# Antibody variants against a RelE/ParE family toxin

The target is a type II toxin-antitoxin system RelE/ParE family toxin from Actinomycetes.

Target sequence: MSDAWTWHFNPDFDHVAAGLPLEVVSEVERLAEQLAVLGDTAAAAGRGSSHGDGLRTLDIFGGRGFFVYIAMDRMRMIFIVRVVWPH

Starting antibody Fv, numbered sequentially along each chain: VH: QVQLVQSGAEVKKPGASVKVSCKASGYNLDGYGFNWVRQAPRQGLEWMGMILWIFGIARYAQKFKDRVTMTRDTSTSTVYMELSSLRSEDTAVYYCARRLVRSRSLVYTDYWGQGTLVTVSS VL: DIVMTQTPLSLSVTPGQPASISCRSSESLLNDKGLTYLYWYLHKPGQPPQLLIYLVSNRFSGVPDRFSGSGSGTDFTLKISRVEAEDVGVYYCMQSLVVPLTFGGGTKVEIK

Co-folded model of the target and the binder:
């Protein structure tokens, strides 16, 4: 039995990250790895939404962009659902 | 060069708390976390928990969850481990150790601090 | 918790001779991406532990090539092809697949 967490682009890479600069994708992936290491505490790393829907937001590159994720405890998965890079 | 320098030895009475510091230098801390590992006399290594630098968020071993707090201070590049309600069985050398968290294929704990002896005696 | 069991508990080795240390985990250390989270550390007297091998078989920077790691699933081995005086200490295997991270009980290596 393994408690290891994984992370995924949801629904997939193309919907979330296609067309973004490689350095932006790499930074999101790097942070996702750290969220997976946090596991059941990963939701605490991001700021919450106003609706309590479990969505969390993390800035990248000092706030030049951000991504939205959700930590699914029962599945032991981190889903990256949106990346915003307005450059 | 990477350095992890821990605070000095402590002598405590049962029921007290201890806070051990670990100052990091010589690298960019954003891609790393810190494990806290202890070794009691004549015992092996025991993981207590870890804190990820970039988030300042910790994850604790269940055994210590209600007595341990791990924090960081970004202004001094220092992480802390505080253990409360000390017992004689908490006598140990306490280590901080740097954990690389860059990708799934490059994950390891490489550099360790010099250790901090905490002695709990009545 | 994943229990890590090392054998032997101690080794007394003539300098220049090989040594082999076994580590067995209570569960597979293989994740769903094909990586196996098994590590080897050396704890020399008076020094902090030092990383030797990461992810089963990768030597950490500065570790001599006389150290090699192998294994898969639950069964792992650290080999020292020619033991030197500087290799004295306690060797630990460790898993980092799941929290809590757990260490083997250690194998003390001495020169006879």
């Amino acid at each position: 039995m393994s408690d290891a967490w994984t992370w995924h682009f949801n629904p997939d890479f193309d919907h979330v990250a296609a067309g973004l600069p490689l350095e932006v994708v790499s930074e999101v992936e790097r942070l996702a790895e750290q969220l997976a290491v946090l596991g059941d505490t990963a939701a605490a790393a991001g700021r919450g939404s106003s609706h309590g829907d479990g969505l969390r937001t993390l800035d990248i590159f000092g706030g030049r962009g951000f991504f939205v994720y959700i930590a699914m405890d029962r599945m032991r998965m981190i889903f990256i659902v949106r990346v915003v890079w307005p450059h | 060069q990477v350095q992890l320098v821990q605070s000095g030895a402590e002598v405590k009475k049962p029921g007290a708390s201890v806070k051990v510091s670990c100052k990091a230098s010589g690298y960019n801390l954003d891609g790393y976390g810190f494990n806290w590992v202890r070794q009691a006399p004549r015992q092996g290594l025991e993981w207590m928990g870890m804190i990820l630098w970039i988030f300042g968020i910790a994850r604790y071993a269940q055994k210590f969850k209600d007595r341990v707090t791990m924090t960081r201070d970004t202004s001094t590049s220092t992480v802390y481990m505080e253990l409360s309600s000390l017992r004689s069985e908490d006598t140990a050398v306490y280590y901080c150790a740097r954990r690389l968290v860059r990708s799934r294929s490059l994950v390891y704990t490489d550099y360790w601090g010099q250790g901090t002896l905490v002695t709990v005696s009545s | 918790d994943i229990v890590m069991t090392q054998t032997p508990l101690s080794l007394s080795v003539t300098p220049g001779q090989p040594a082999s240390i076994s580590c067995r985990s209570s569960e597979s250390l293989l994740n769903d991406k094909g990586l196996t989270y098994l590590y080897w550390y050396l704890h020399k007297p008076g020094q902090p532990p030092q990383l030797l091998i990461y992810l089963v078989s990768n030597r950490f920077s500065g570790v001599p090539d006389r150290f090699s790691g192998s294994g898969s699933g639950t069964d792992f081995t650290l080999k020292i092809s020619r033991v030197e005086a500087e290799d004295v200490g306690v060797y630990y295997c460790m898993q980092s697949l799941v929290v809590p991270l757990t260490f083997g009980g250690g194998t003390k290596v001495e020169i006879k």

All structures and binding outcomes here come from computation, and none has been measured.

1. Should heavy I57D/S103D be avoided? Yes, predicted binding drops sharply, and the starting design remains the parent. Heavy Ile57, in CDR-H2, rests against target Leu38, Ala44 and Ala45, while heavy Ser103, in CDR-H3, only grazes target Glu33. The variant cannot be placed reliably on the target. A carboxylate on a nonpolar patch is probably costly, and another near a glutamate may add repulsion, but their effects cannot be separated.

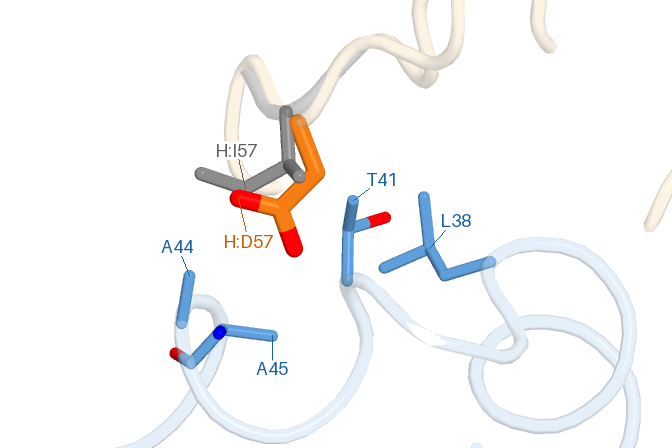
Heavy I57D, laid onto the parent's pose, with the old side chain gray, the new one orange, and target Leu38, Thr41, Ala44 and Ala45 blue. Throughout, dashed lines are the polar contacts of just the one model drawn; the text follows the consensus of the predictions, so the two can differ.

2. Would you expect heavy L52I/S103P to destabilise the complex? No, predicted stability stays about the same, and the parent is kept. At heavy 52, in CDR-H2, isoleucine meets target Gln34, Val37 and Leu38 as leucine does, consistent with their similar size and hydrophobicity. Heavy Pro103 skims target Glu33, though heavy Arg104 loses its salt bridge to that residue.

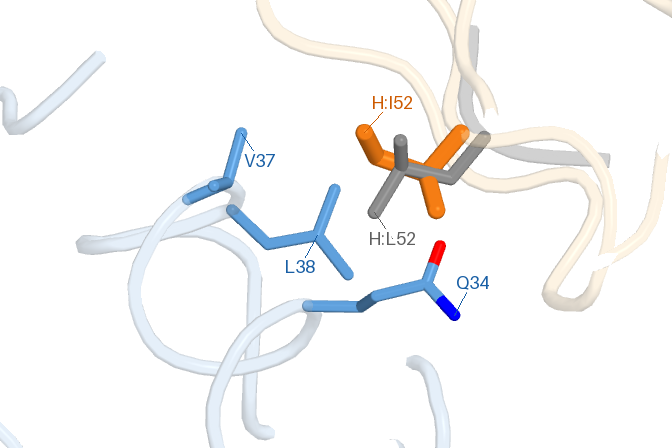
Heavy L52I beside target Gln34, Val37 and Leu38.

3. Should the heavy L52Q variant bind worse than the parent? Yes, it is predicted to bind far worse and is set aside. No dependable pose emerges, so the explanation is an inference: a polar amide is a poor substitute for leucine against target Val37 and Leu38.

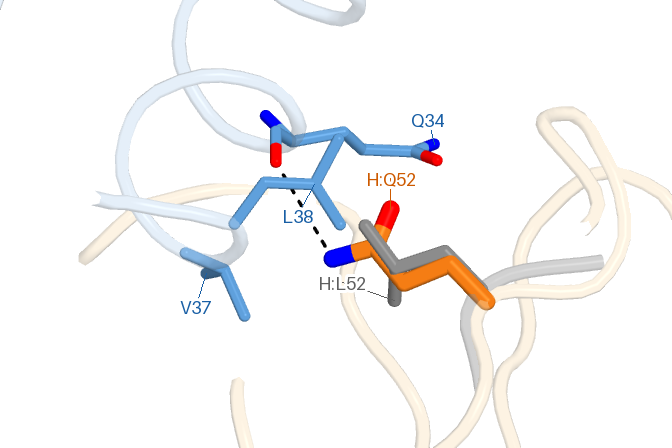
Heavy L52Q with target Gln34, Val37 and Leu38.

4. In which direction does heavy S103H/V107R push binding? Upward, in the prediction, and this variant becomes the parent. Heavy Val107, in CDR-H3, has no consistent target contact, whereas the longer, positive arginine forms a salt bridge with target Glu33 and lies against Val37. Heavy Arg59 also gains a hydrogen bond to the target Leu38 backbone. Heavy His103 hardly reaches target Glu33, so Arg107 offers the readier explanation, although neither substitution is tested alone.

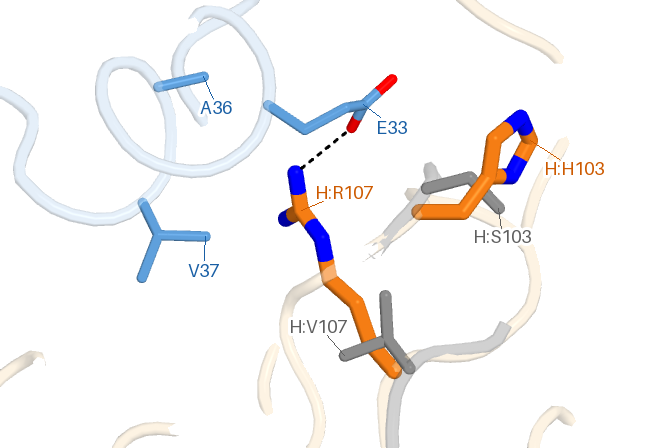
Heavy S103H/V107R near target Glu33, Ala36 and Val37.

5. Does heavy H103P favour binding or disfavour it? It is predicted to favour it, and the proline is carried forward. Proline itself only brushes target Arg30 and Glu33, but its neighbours trade contacts. Heavy Arg104 gives up its salt bridge and backbone hydrogen bond to target Glu33, while heavy Ser105 gains hydrogen bonding to that residue and heavy Val101 settles against it. Proline may favour a useful loop shape. Any such benefit could depend on context, since the earlier pairing with heavy Ile52, without Arg107, is neutral.

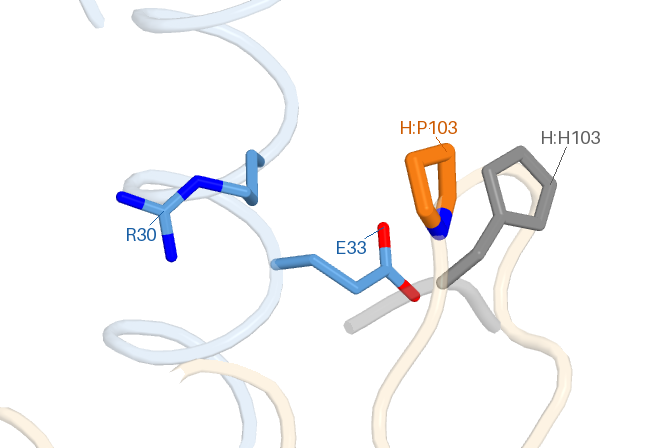
Heavy H103P beside target Arg30 and Glu33.

6. How would you summarise the consequence of heavy R99M/R102G? Predicted binding is enhanced, and both CDR-H3 substitutions join the parent. Heavy Arg99 has a salt bridge with target Asp3, whereas methionine merely grazes target Val37. Heavy 102 makes only glancing contact before and after. The gains lie elsewhere: heavy Val101 forms a backbone hydrogen bond to target Gln34, and light Lys33 meets target Trp7, although heavy Phe55 leaves target Leu31, Gln34 and Leu35. Together the substitutions may let the loop seat better.

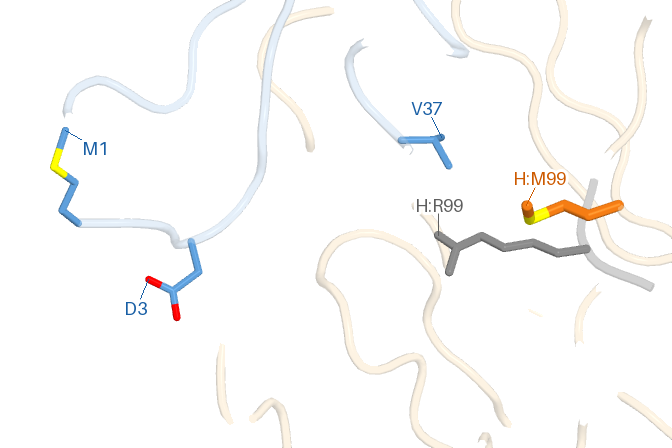
Heavy R99M with target Met1, Asp3 and Val37.

7. Is heavy F55A a substitution to avoid? Yes, modelled binding falls, so the phenylalanine stays. Its ring extends from CDR-H2 across target Leu38, Ala45 and Leu58, of which alanine reaches only Ala45. Heavy Leu52 also loses target Val37. A new salt bridge between heavy Arg59 and target Asp40 apparently cannot repay the lost hydrophobic contact.

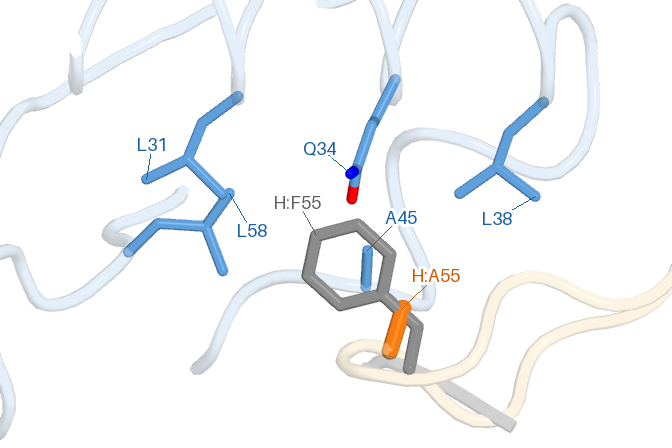
Heavy F55A among target Leu31, Gln34, Leu38, Ala45 and Leu58.

8. Would you expect heavy R59V/R107Y to destabilise the complex? Yes, the predicted loss is large, and both arginines are retained. At heavy 59, in CDR-H2, valine still touches target Leu38 but cannot supply arginine's hydrogen bond to the target Val37 backbone. Heavy Tyr107 makes no lasting contact, forfeiting the salt bridge to target Glu33 and the contact with Val37. Either loss, or both, could account for the drop.

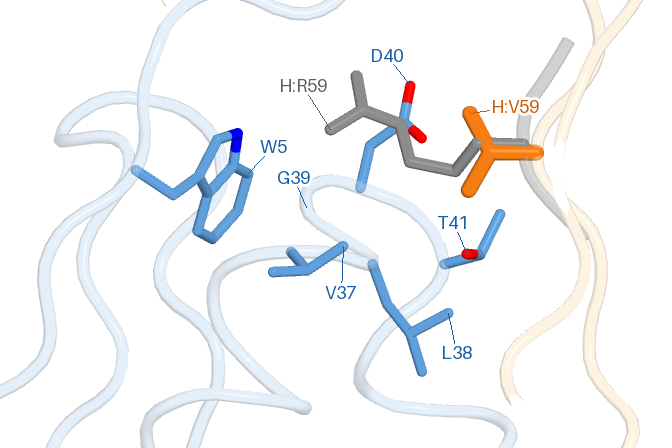
Heavy R59V with target Trp5 and the stretch from Val37 to Thr41.

9. If we are choosing designs to keep, should heavy R59H bind worse than the parent? Yes, it is expected to, so it is dropped. Histidine hydrogen-bonds to the backbone of target Leu38 instead of Val37 and loses arginine's packing against Leu38. The longer arginine seems better able to provide both kinds of interaction.

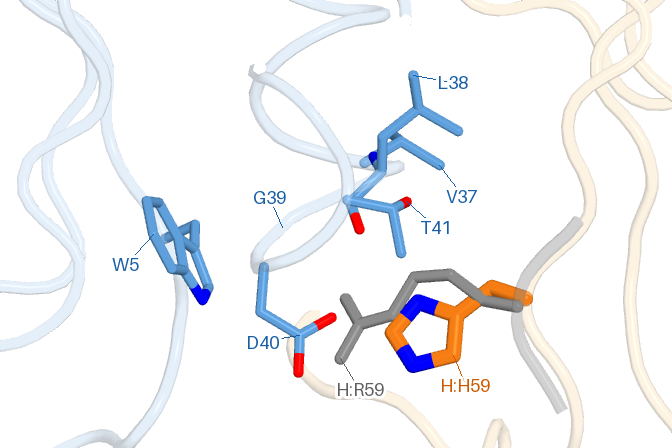
Heavy R59H near target Trp5, Val37, Leu38 and Asp40.

10. Which way does heavy V101S push binding? Steeply downward, by prediction, leaving the parent in place. Valine, in CDR-H3, nestles against target Glu33, Gln34 and Val37 and makes a backbone hydrogen bond to Gln34. Serine keeps only the packing against Gln34. Hydrogen bonds from heavy Asp30 to target Gln34 and heavy Ser105 to target Glu33 also vanish, suggesting that the branched, nonpolar valine steadies a wider network.

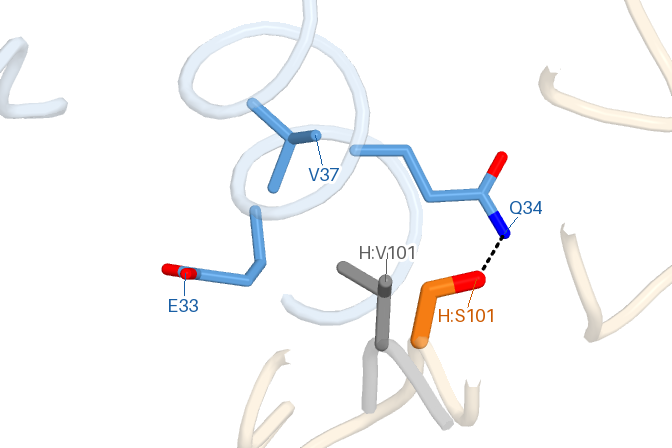
Heavy V101S beside target Glu33, Gln34 and Val37.

11. Does heavy G102F/P103V favour binding or disfavour it? It strongly disfavours predicted binding and is not kept. Heavy Phe102 leans on target Arg30, but heavy Val103 loses the contacts that proline makes with target Ser26 and Arg30 in this parent. Heavy Val101 also loses target Glu33 and its backbone bond to Gln34. Glycine and proline have distinctive backbone preferences, so replacing both plausibly reshapes the loop.

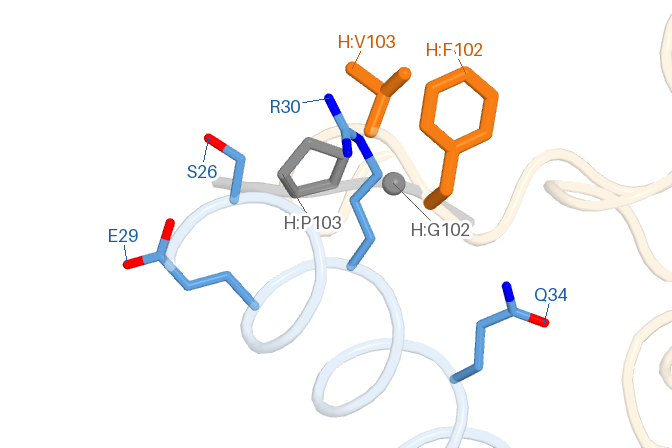
Heavy G102F/P103V with target Ser26, Glu29, Arg30 and Gln34.

12. What, in brief, follows from heavy G102D/light D32T? Computed binding is greatly reduced, and the parent stands. Heavy Asp102 brings negative charge near target Glu33, and heavy Val101 loses its backbone bond to target Gln34. In CDR-L1, light Thr32 only skims target Thr6, where aspartate sits closely, and light Lys33 loses its packing and hydrogen bond with target Trp7. Either chain could be responsible.

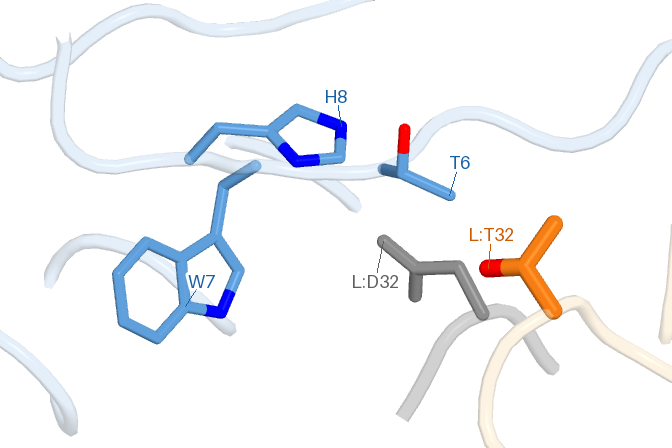
Light D32T beside target Thr6, Trp7 and His8.

13. Should heavy I57L be avoided? Not necessarily; it is predicted to be about neutral, and the parent keeps isoleucine. Leucine covers the same target residues, Leu38, Ala44 and Ala45, so this patch appears to accept either aliphatic shape.

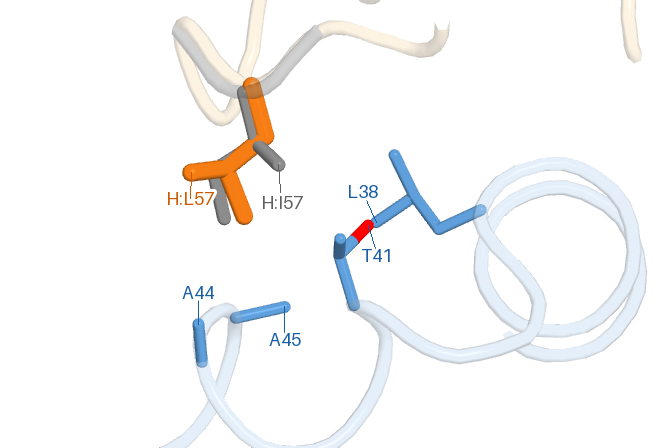
Heavy I57L with target Leu38, Thr41, Ala44 and Ala45.

14. Would you expect heavy I54L/G102L to destabilise the complex? Yes, the modelled complex is less stable, and neither substitution is adopted. Heavy 54, in CDR-H2, stays marginal, brushing target Arg30, Gln34 and now Leu31. Heavy Leu102 scarcely meets target Glu33, while backbone hydrogen bonds from heavy Asp30 to target Arg30 and heavy Val101 to target Gln34 disappear. This fits a preference for glycine at heavy 102, though no variant isolates it.

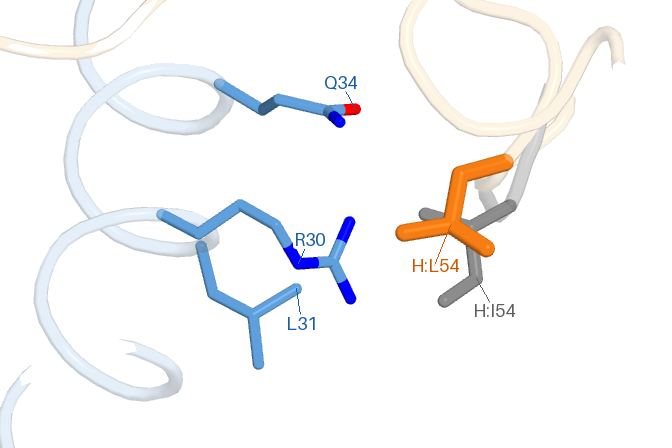
Heavy I54L near target Arg30, Leu31 and Gln34.

15. Should the heavy F55Y variant bind worse than the parent? Yes, its predicted binding is weaker, so the parent is unchanged. Tyrosine keeps the ring's contacts with target Leu38, Ala45 and Leu58 and adds Gln34, but heavy Val101 loses its backbone bond to that glutamine. The added hydroxyl may be awkward on this largely nonpolar surface, although the contacts do not settle the cause.

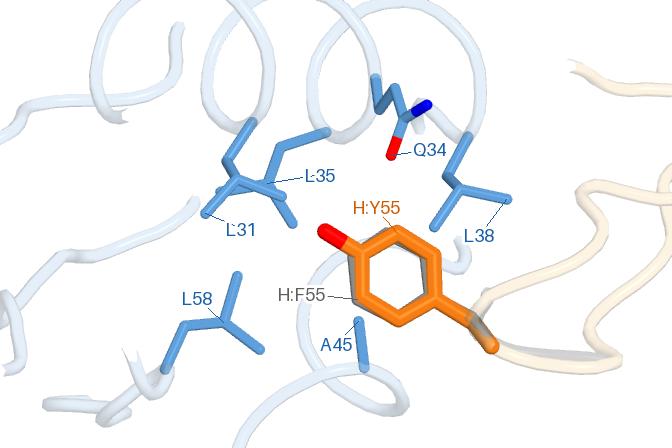
Heavy F55Y among target Leu31, Gln34, Leu35, Leu38, Ala45 and Leu58.

The best design overall carries heavy R99M/R102G/S103P/V107R. It is predicted to bind far better than the start, with a confidently modelled interface.

Final sequence: VH: QVQLVQSGAEVKKPGASVKVSCKASGYNLDGYGFNWVRQAPRQGLEWMGMILWIFGIARYAQKFKDRVTMTRDTSTSTVYMELSSLRSEDTAVYYCARMLVGPRSLRYTDYWGQGTLVTVSS VL: DIVMTQTPLSLSVTPGQPASISCRSSESLLNDKGLTYLYWYLHKPGQPPQLLIYLVSNRFSGVPDRFSGSGSGTDFTLKISRVEAEDVGVYYCMQSLVVPLTFGGGTKVEIK

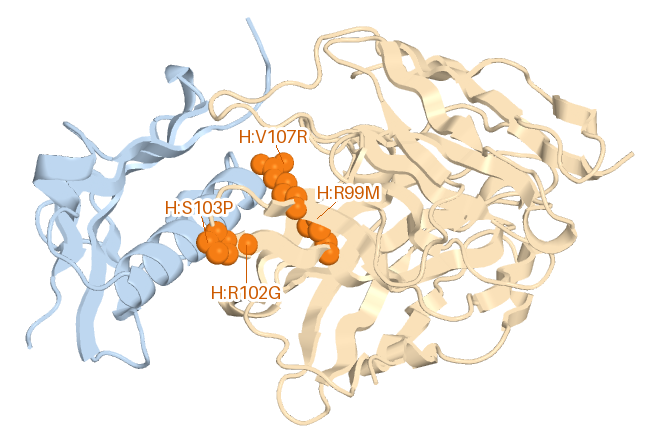
The whole final complex, with the target pale blue, the antibody pale orange and side chains that differ from the start as orange spheres.

What, then, does this target want from a binder? The predictions favour hydrophobic cover around target Val37, Leu38 and Ala45: leucine or isoleucine at heavy 52 and 57, phenylalanine at heavy 55 and valine at heavy 101. They favour arginine at heavy 59, reaching the target backbone, and probably at heavy 107, pairing with target Glu33. In that setting, proline suits heavy 103. Heavy Met99 and Gly102, and light Asp32 beside target Thr6, have support only from paired substitutions. The predictions argue against polar or undersized side chains on the hydrophobic patch, shorter replacements for those arginines, and changes that disturb the backbone hydrogen bond between heavy Val101 and target Gln34.